Interviewer: An arginine on a target helix is held by hydrogen bonds from the antibody's light-chain backbone. It belongs to the ribosomal silencing factor RsfS from Verrucomicrobiota, and the binder is an Fv.

The target sequence is MEPEELAKSCAQFASDKKAEGIVVLDMREISTFTDFFVICSGTSEPHLKAIAGEIESRLRVDHGVRPAAVDGFPASQWIVLDYMQVIVHVFHQERRDFYSLEDLWSDAPRLPLAL

The starting design is VH: EVQLVQSGPELKKPGASVKVSCKASGYISTDENINWVRQAPGQGLEWMGWIDAETGSTTYADDFKGRFVFSLDTSVSTAYLQISSLKAEDTAVYYCERYSGDSNWGQGTLVTVSS VL: DIQVTQSPSSLSASVGDRVTITCITSTDILKYLNWYQQKPGKVPKLLISGASKLQPGVPSRFSGSGSGTDFTLTISSLQPEDVATYYCLQTYKSEKTFGQGTKVEIK

This is the structural model for those sequences.
């Protein structure tokens, strides 16, 4: 599965569970360890779990794709799904972490999304 | 080979309820979704929704929110569709589909709702 | 929601003819499109997943192509057993959408 297609799929699946502030950062010219970040927010611990769960379920059922690692927890108000070439960040909307990642990587181009 | 065997045809009056069963010949894998599809007489296929075999989480198409309820009993490898407050326009063949990249269909269950 | 427009709604062709069925979506769905066959009086059968992946046991005269918004199912040489209604299904959004179907008949 091509990394750009994987990143767009993750963004769409997050959108299907009403994730907010969905952004895809193109890391290909500024990082050696991943091609894309997918960043989004949820409003509660159950909402974070629903967003991450949808991404995992759809990629597993449709493509046989599983994350290499899953870090963070809904209780910590932050979840990371590591698909190697794409890293997904799902965090609680009240945390500064979301726009801090965008600020840290402000030079990364954003992929246009048709959500 | 997993086969899906659905319950037999139903004849109901408006306002009644019906529960269609869809039994898998083996167990239903956690890598699978059970989809429900409707086909009214002489009409095309209509996707109703699905249930995740791992979590029991459901997704319904907009037209099927409310009166239509999916459930799964893993102890007997059986998915269920319950329709309440039956209307004449609910007359159709109802299919279950097991999907995990592969696709297997039940034989369909005719539900007839007549005044 | 994603609109899925399938064309033609019906066609009639001779054995051996090349048959083309198209499916157009209102938004880019990458390659998240499946093709199904439903023979008269039978249950639907998945032919092609992911726009172009031929399912096991499906004859090689069936092929799928396209990405984005324009998708095509092709039967390279129509056979009598191919008389059926064909449906596309977009699977990109969580609310999946069937096309309205294409009825294929033999002249």

How should we read what follows?

Designer: Every structure and binding effect is a model's estimate, presumably sensible but never measured. Numbering is sequential along each chain. H: and L: mark the antibody's heavy and light chains, and unprefixed residues, like that arginine, Arg58, are the target's.

Interviewer: What about H:Ser100 to Gly in CDR-H3, with L:Tyr92 to Val in CDR-L3?

Designer: The pair is predicted to improve binding and becomes the working design. Valine keeps tyrosine's contact with Gln12 and backbone bond to Arg58, while glycine, like serine, only grazes Val61. L:Lys93 gains a backbone bond to Arg58, but neither change can be credited alone.

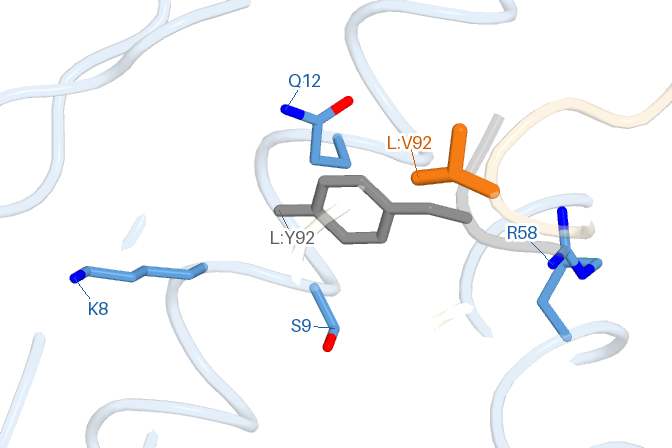
L:Tyr92 to Val near Gln12 and Arg58, with the old side chain gray, the new one orange and target residues blue. Here and below, any dashes link polar atoms that lie close in one sampled model; only those that persist from model to model count as bonds in the text.

Interviewer: L:Tyr32 to Trp, in CDR-L1?

Designer: Computed binding goes down sharply. Tyrosine hydrogen-bonds to Ser9 and His63 and lies against Phe13. Tryptophan keeps the Ser9 bond and reaches Met1, but loses the His63 bond and Phe13 contact, suggesting a poorer fit in these surroundings.

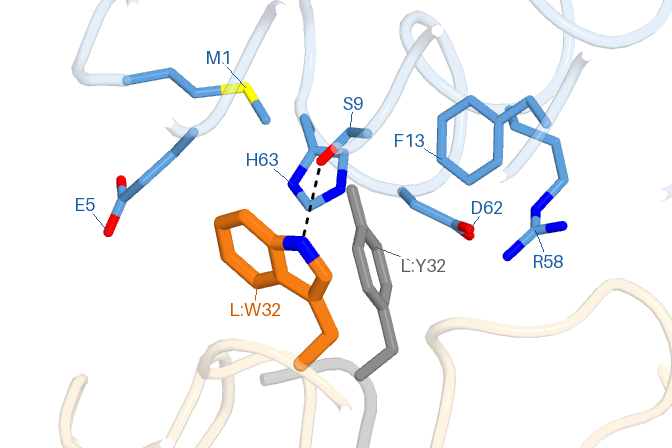
L:Tyr32 to Trp among Met1, Ser9, Phe13 and His63.

Interviewer: L:Leu30 to Arg with L:Tyr32 to Leu, both in CDR-L1?

Designer: This mutant is predicted to bind far worse. Arginine, replacing a leucine against Lys8 and Gln12, adds a salt bridge to Glu5. But the new leucine hardly reaches Ser9 and His63, and losing the ring and its hydrogen bonds may outweigh that gain.

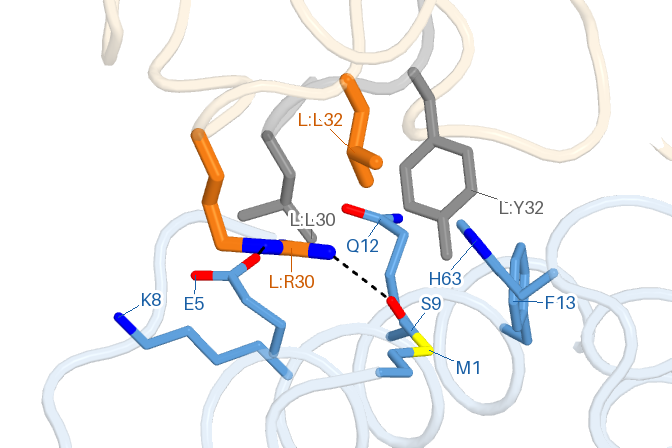
L:Leu30 to Arg and L:Tyr32 to Leu, near Glu5, Lys8, Ser9 and His63.

Interviewer: H:Asn33 to Glu in CDR-H1, plus L:Tyr32 to Phe?

Designer: It is much less likely to bind, by the model. No reliable arrangement of the complex emerges, so the new contacts are unknown. Phenylalanine lacks tyrosine's hydrogen-bonding hydroxyl, and glutamate brings charge near nonpolar Val61; either might be responsible.

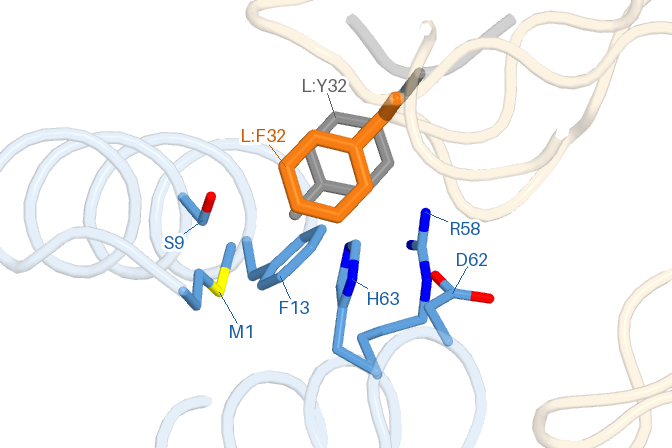
L:Tyr32 to Phe, with Ser9, Phe13 and His63.

Interviewer: H:Glu54 to Asp in CDR-H2, with H:Gly101 to Arg in CDR-H3?

Designer: They are predicted to be harmless but no help, so the working design stands. The shorter aspartate keeps the salt bridge to Arg60 and loses the one to Arg66. Arginine only brushes Val61, as glycine does.

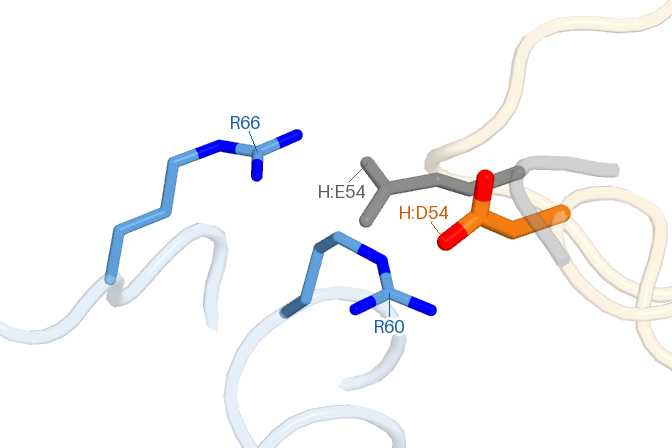
H:Glu54 to Asp beside Arg60 and Arg66.

Interviewer: H:Asp31 to Ser in CDR-H1, and L:Ser94 to Asp in CDR-L3?

Designer: These are predicted to impair binding severely. H:Ser31 gives up the salt bridge to Arg66. L:Asp94 gains one with Lys17, but replaces a hydroxyl bonded to Asp16 with negative charge near Asp16 and Glu54, which probably repel it.

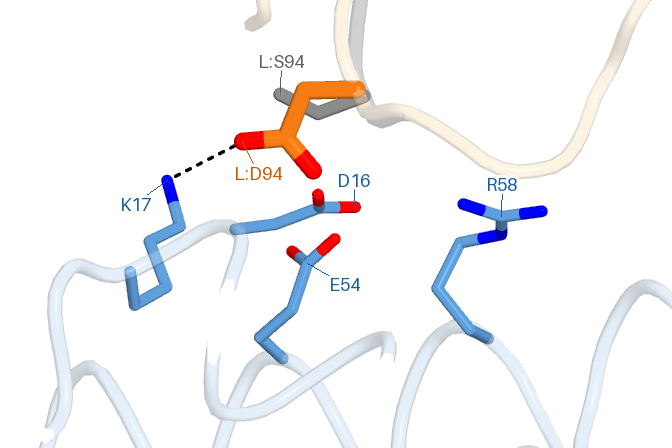
L:Ser94 to Asp among Asp16, Lys17 and Glu54.

Interviewer: And L:Ser94 to Ala alone?

Designer: That is predicted to be harmful. The backbone bond to Asp16 survives, but the side-chain bond vanishes with the hydroxyl, which likely explains the loss.

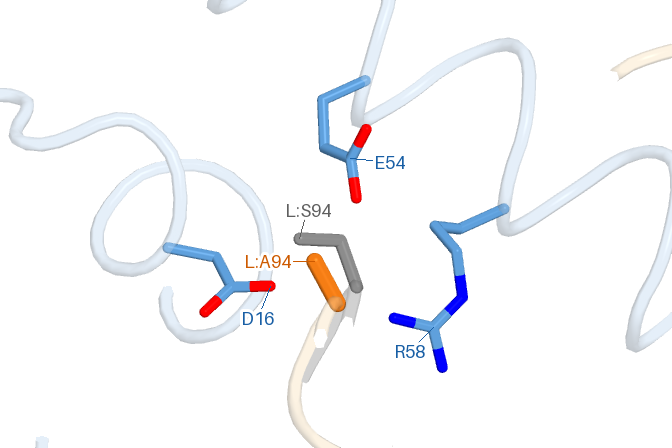
L:Ser94 to Ala near Asp16.

Interviewer: L:Asp28 to Arg in CDR-L1, with L:Thr91 to Ala in CDR-L3?

Designer: Computed binding falls a long way. L:Arg28 still rests against Ala114, and L:Ala91 keeps the backbone bond to Arg58, so the contacts don't explain it.

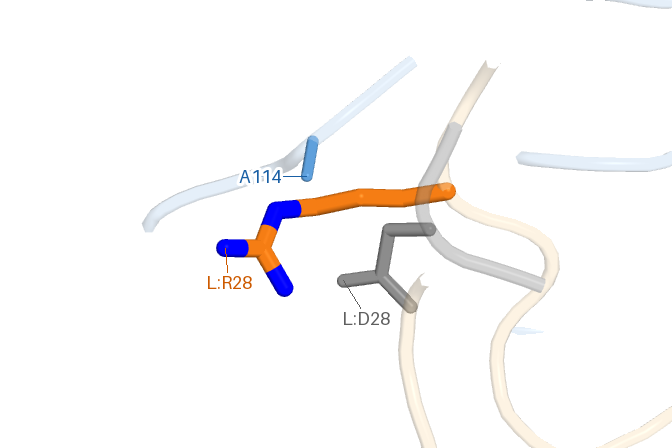
L:Asp28 to Arg beside Ala114.

Interviewer: H:Thr55 to Tyr in CDR-H2, with L:Ser94 to Thr?

Designer: The mutant is predicted to bind much worse. L:Thr94 keeps serine's bonds to Asp16 and adds one to Glu54. However, tyrosine loses threonine's faint touch on Arg60, neighboring H:Glu54 loses its Arg66 bridge, and L:Lys96 nears the like-charged Arg58. Either change could be at fault.

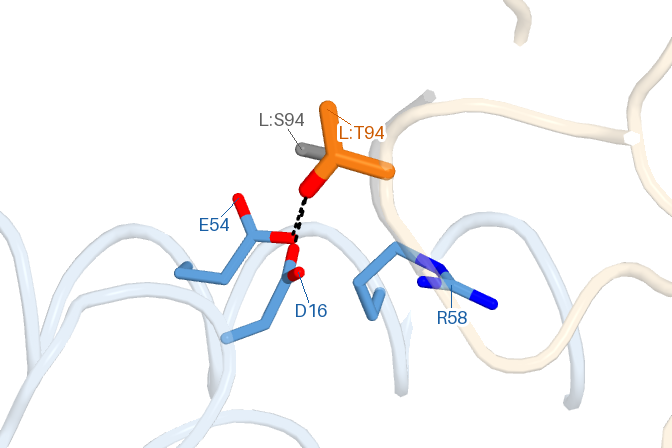
L:Ser94 to Thr near Asp16, Glu54 and Arg58.

Interviewer: What does H:Asp31 to Ile do?

Designer: It is predicted to impair binding. Nonpolar isoleucine cannot replace the salt bridge to Arg66 and finds no lasting contact, while H:Thr30 loses its backbone bond to Arg60. The acid appears to anchor this loop.

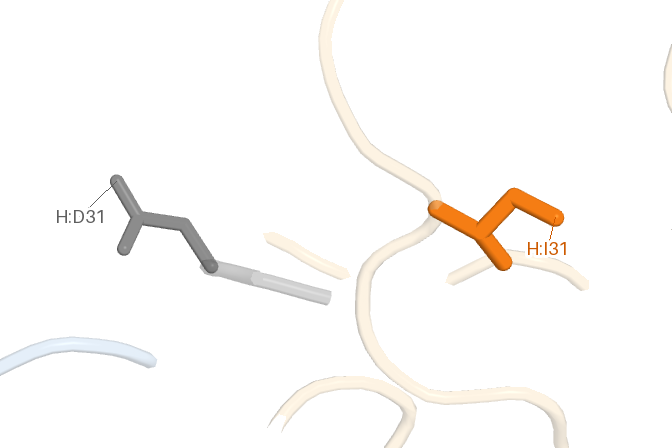
H:Asp31 to Ile, with the old binder laid onto the new pose and no target residue close enough to draw.

Interviewer: H:Tyr99 to Ile and H:Gly100 to Arg, in CDR-H3?

Designer: Binding is far less likely, by the model. Tyrosine skims Val61 and Asp62, glycine skims Val61, and neither replacement holds a contact. Such light losses hardly explain the drop; perhaps the loop's shape matters.

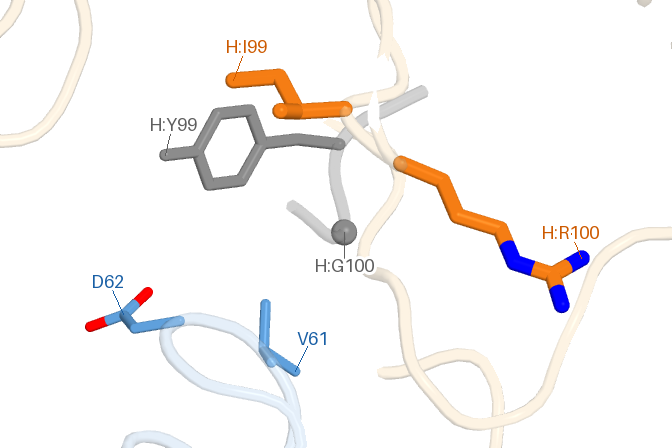
H:Tyr99 to Ile and H:Gly100 to Arg, with Val61 and Asp62.

Interviewer: H:Asn33 to Ser with H:Glu54 to Phe?

Designer: Computed binding stays about level, and the pair is not kept. Serine, like asparagine, just grazes Val61. Phenylalanine still lies against Arg60 but, being uncharged, forfeits the salt bridges to Arg60 and Arg66.

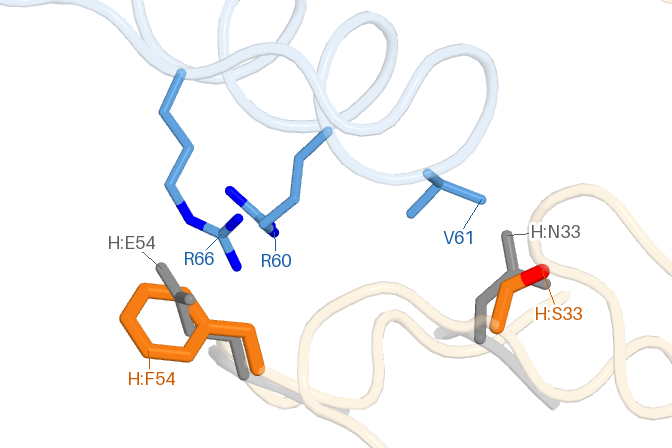
H:Asn33 to Ser and H:Glu54 to Phe, near Arg60, Val61 and Arg66.

Interviewer: And H:Asn33 to Ser by itself?

Designer: It is predicted to be helpful and joins the working design. The touch on Val61 stays light and L:Lys93 loses its backbone bond to Arg58, so the contacts offer no explanation. The comparison does suggest that H:Phe54 cancels serine's benefit.

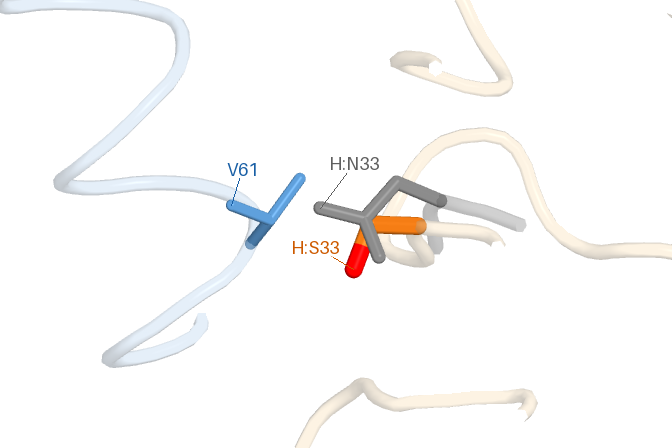
H:Asn33 to Ser beside Val61.

Interviewer: With that serine in place, what about H:Glu54 to Asp and H:Gly101 to Arg again?

Designer: Now computed binding goes down. Aspartate again keeps Arg60 and loses Arg66, and arginine has no stable contact. Why the same pair fares differently here is unclear.

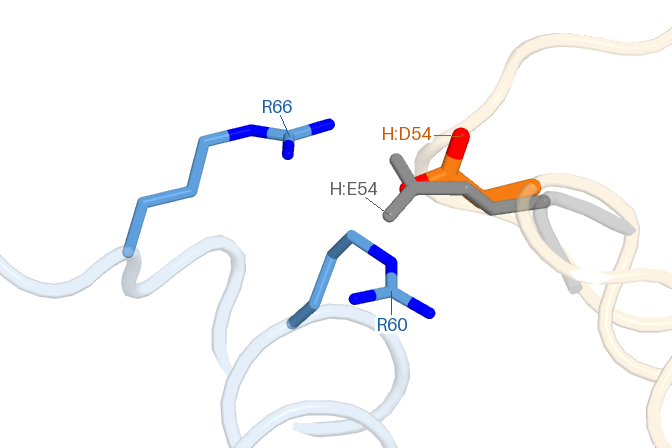
H:Glu54 to Asp, with Arg60 and Arg66.

Interviewer: H:Thr30 to Gly, in CDR-H1?

Designer: It is predicted to be harmless, without any gain, so threonine stays. The bond to Arg60 comes from the backbone, which glycine also supplies.

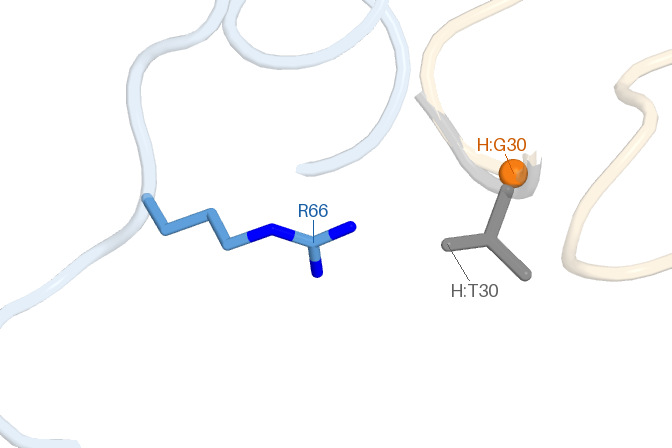
H:Thr30 to Gly, with Arg66.

Interviewer: L:Leu30 to Ile together with L:Tyr32 to Trp?

Designer: This mutant is predicted to bind better and becomes the working design. Isoleucine extends leucine's contact with Lys8 to Glu5 and Ser9. Tryptophan again gives up Phe13 and the His63 bond, but keeps the Ser9 bond and lies against Met1, Glu5 and His63. L:Lys31 gains a salt bridge to Glu5, and L:Lys93 a hydrogen bond to Gln12. Given tryptophan's earlier result, branched isoleucine may help seat the larger ring, though H:Ser33 is also new since then.

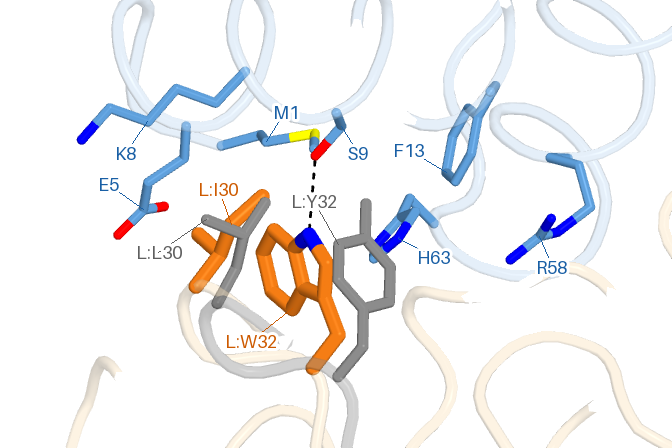
L:Leu30 to Ile and L:Tyr32 to Trp, among Met1, Glu5, Lys8, Ser9 and His63.

Interviewer: L:Trp32 to Phe, with L:Val92 back to Tyr?

Designer: The pair is predicted to be very harmful. Phenylalanine still touches Met1 and His63, but loses Glu5 and cannot hydrogen-bond to Ser9. Tyrosine adds a bond to the backbone of Lys8, while L:Lys93 loses its bond to Gln12. The missing Ser9 bond is a plausible cause, though not isolated.

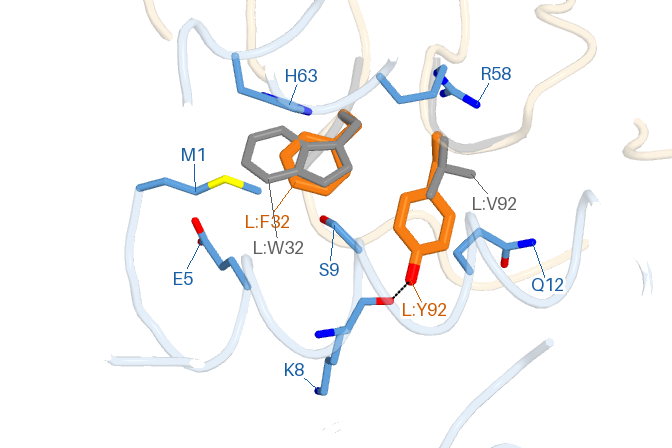
L:Trp32 to Phe and L:Val92 to Tyr, near Lys8, Ser9, Gln12 and His63.

Interviewer: H:Asp31 to Gly and L:Val92 to Asp?

Designer: Computed binding drops steeply. Glycine has no charge to pair with Arg66, and L:Asp92 keeps the backbone bond to Arg58 but loses valine's contact with Gln12. Both losses may contribute.

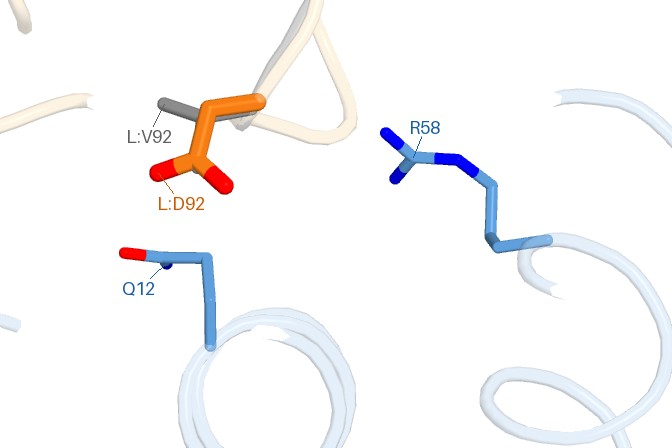
L:Val92 to Asp near Gln12 and Arg58.

Interviewer: Which design comes out best overall?

Designer: The one carrying H:Ser33, H:Gly100, L:Ile30, L:Trp32 and L:Val92. It is predicted to bind far better than the start, with a confidently modelled interface.

Its sequence is VH: EVQLVQSGPELKKPGASVKVSCKASGYISTDESINWVRQAPGQGLEWMGWIDAETGSTTYADDFKGRFVFSLDTSVSTAYLQISSLKAEDTAVYYCERYGGDSNWGQGTLVTVSS VL: DIQVTQSPSSLSASVGDRVTITCITSTDIIKWLNWYQQKPGKVPKLLISGASKLQPGVPSRFSGSGSGTDFTLTISSLQPEDVATYYCLQTVKSEKTFGQGTKVEIK

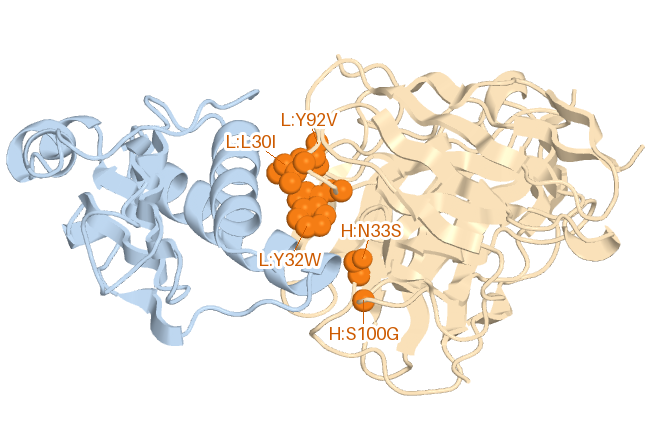
The final complex, with the target pale blue, the binder pale orange and side chains that differ from the start as orange spheres.

Interviewer: So what does this target want from a binder?

Designer: The predictions favor acids facing Arg60 and Arg66, especially H:Asp31, supported by H:Asp52 and H:Glu54. Beside Val61 they favor small H:Ser33, with H:Trp50 covering Val61 and Arg58. CDR-L3 holds Arg58 through its backbone, with compact L:Val92 against Gln12 and serine at L:94 facing Asp16. At L:32 they favor an aromatic that can hydrogen-bond to Ser9: tyrosine or, alongside L:Ile30, tryptophan. L:Lys31 and L:Lys96 complement Glu5 and Asp62.

The predictions argue against removing the acid at H:31 or the hydroxyl at L:94. On evidence from paired changes only, they also discourage aspartate at L:92 or L:94, phenylalanine or leucine at L:32, and arginine in CDR-H3.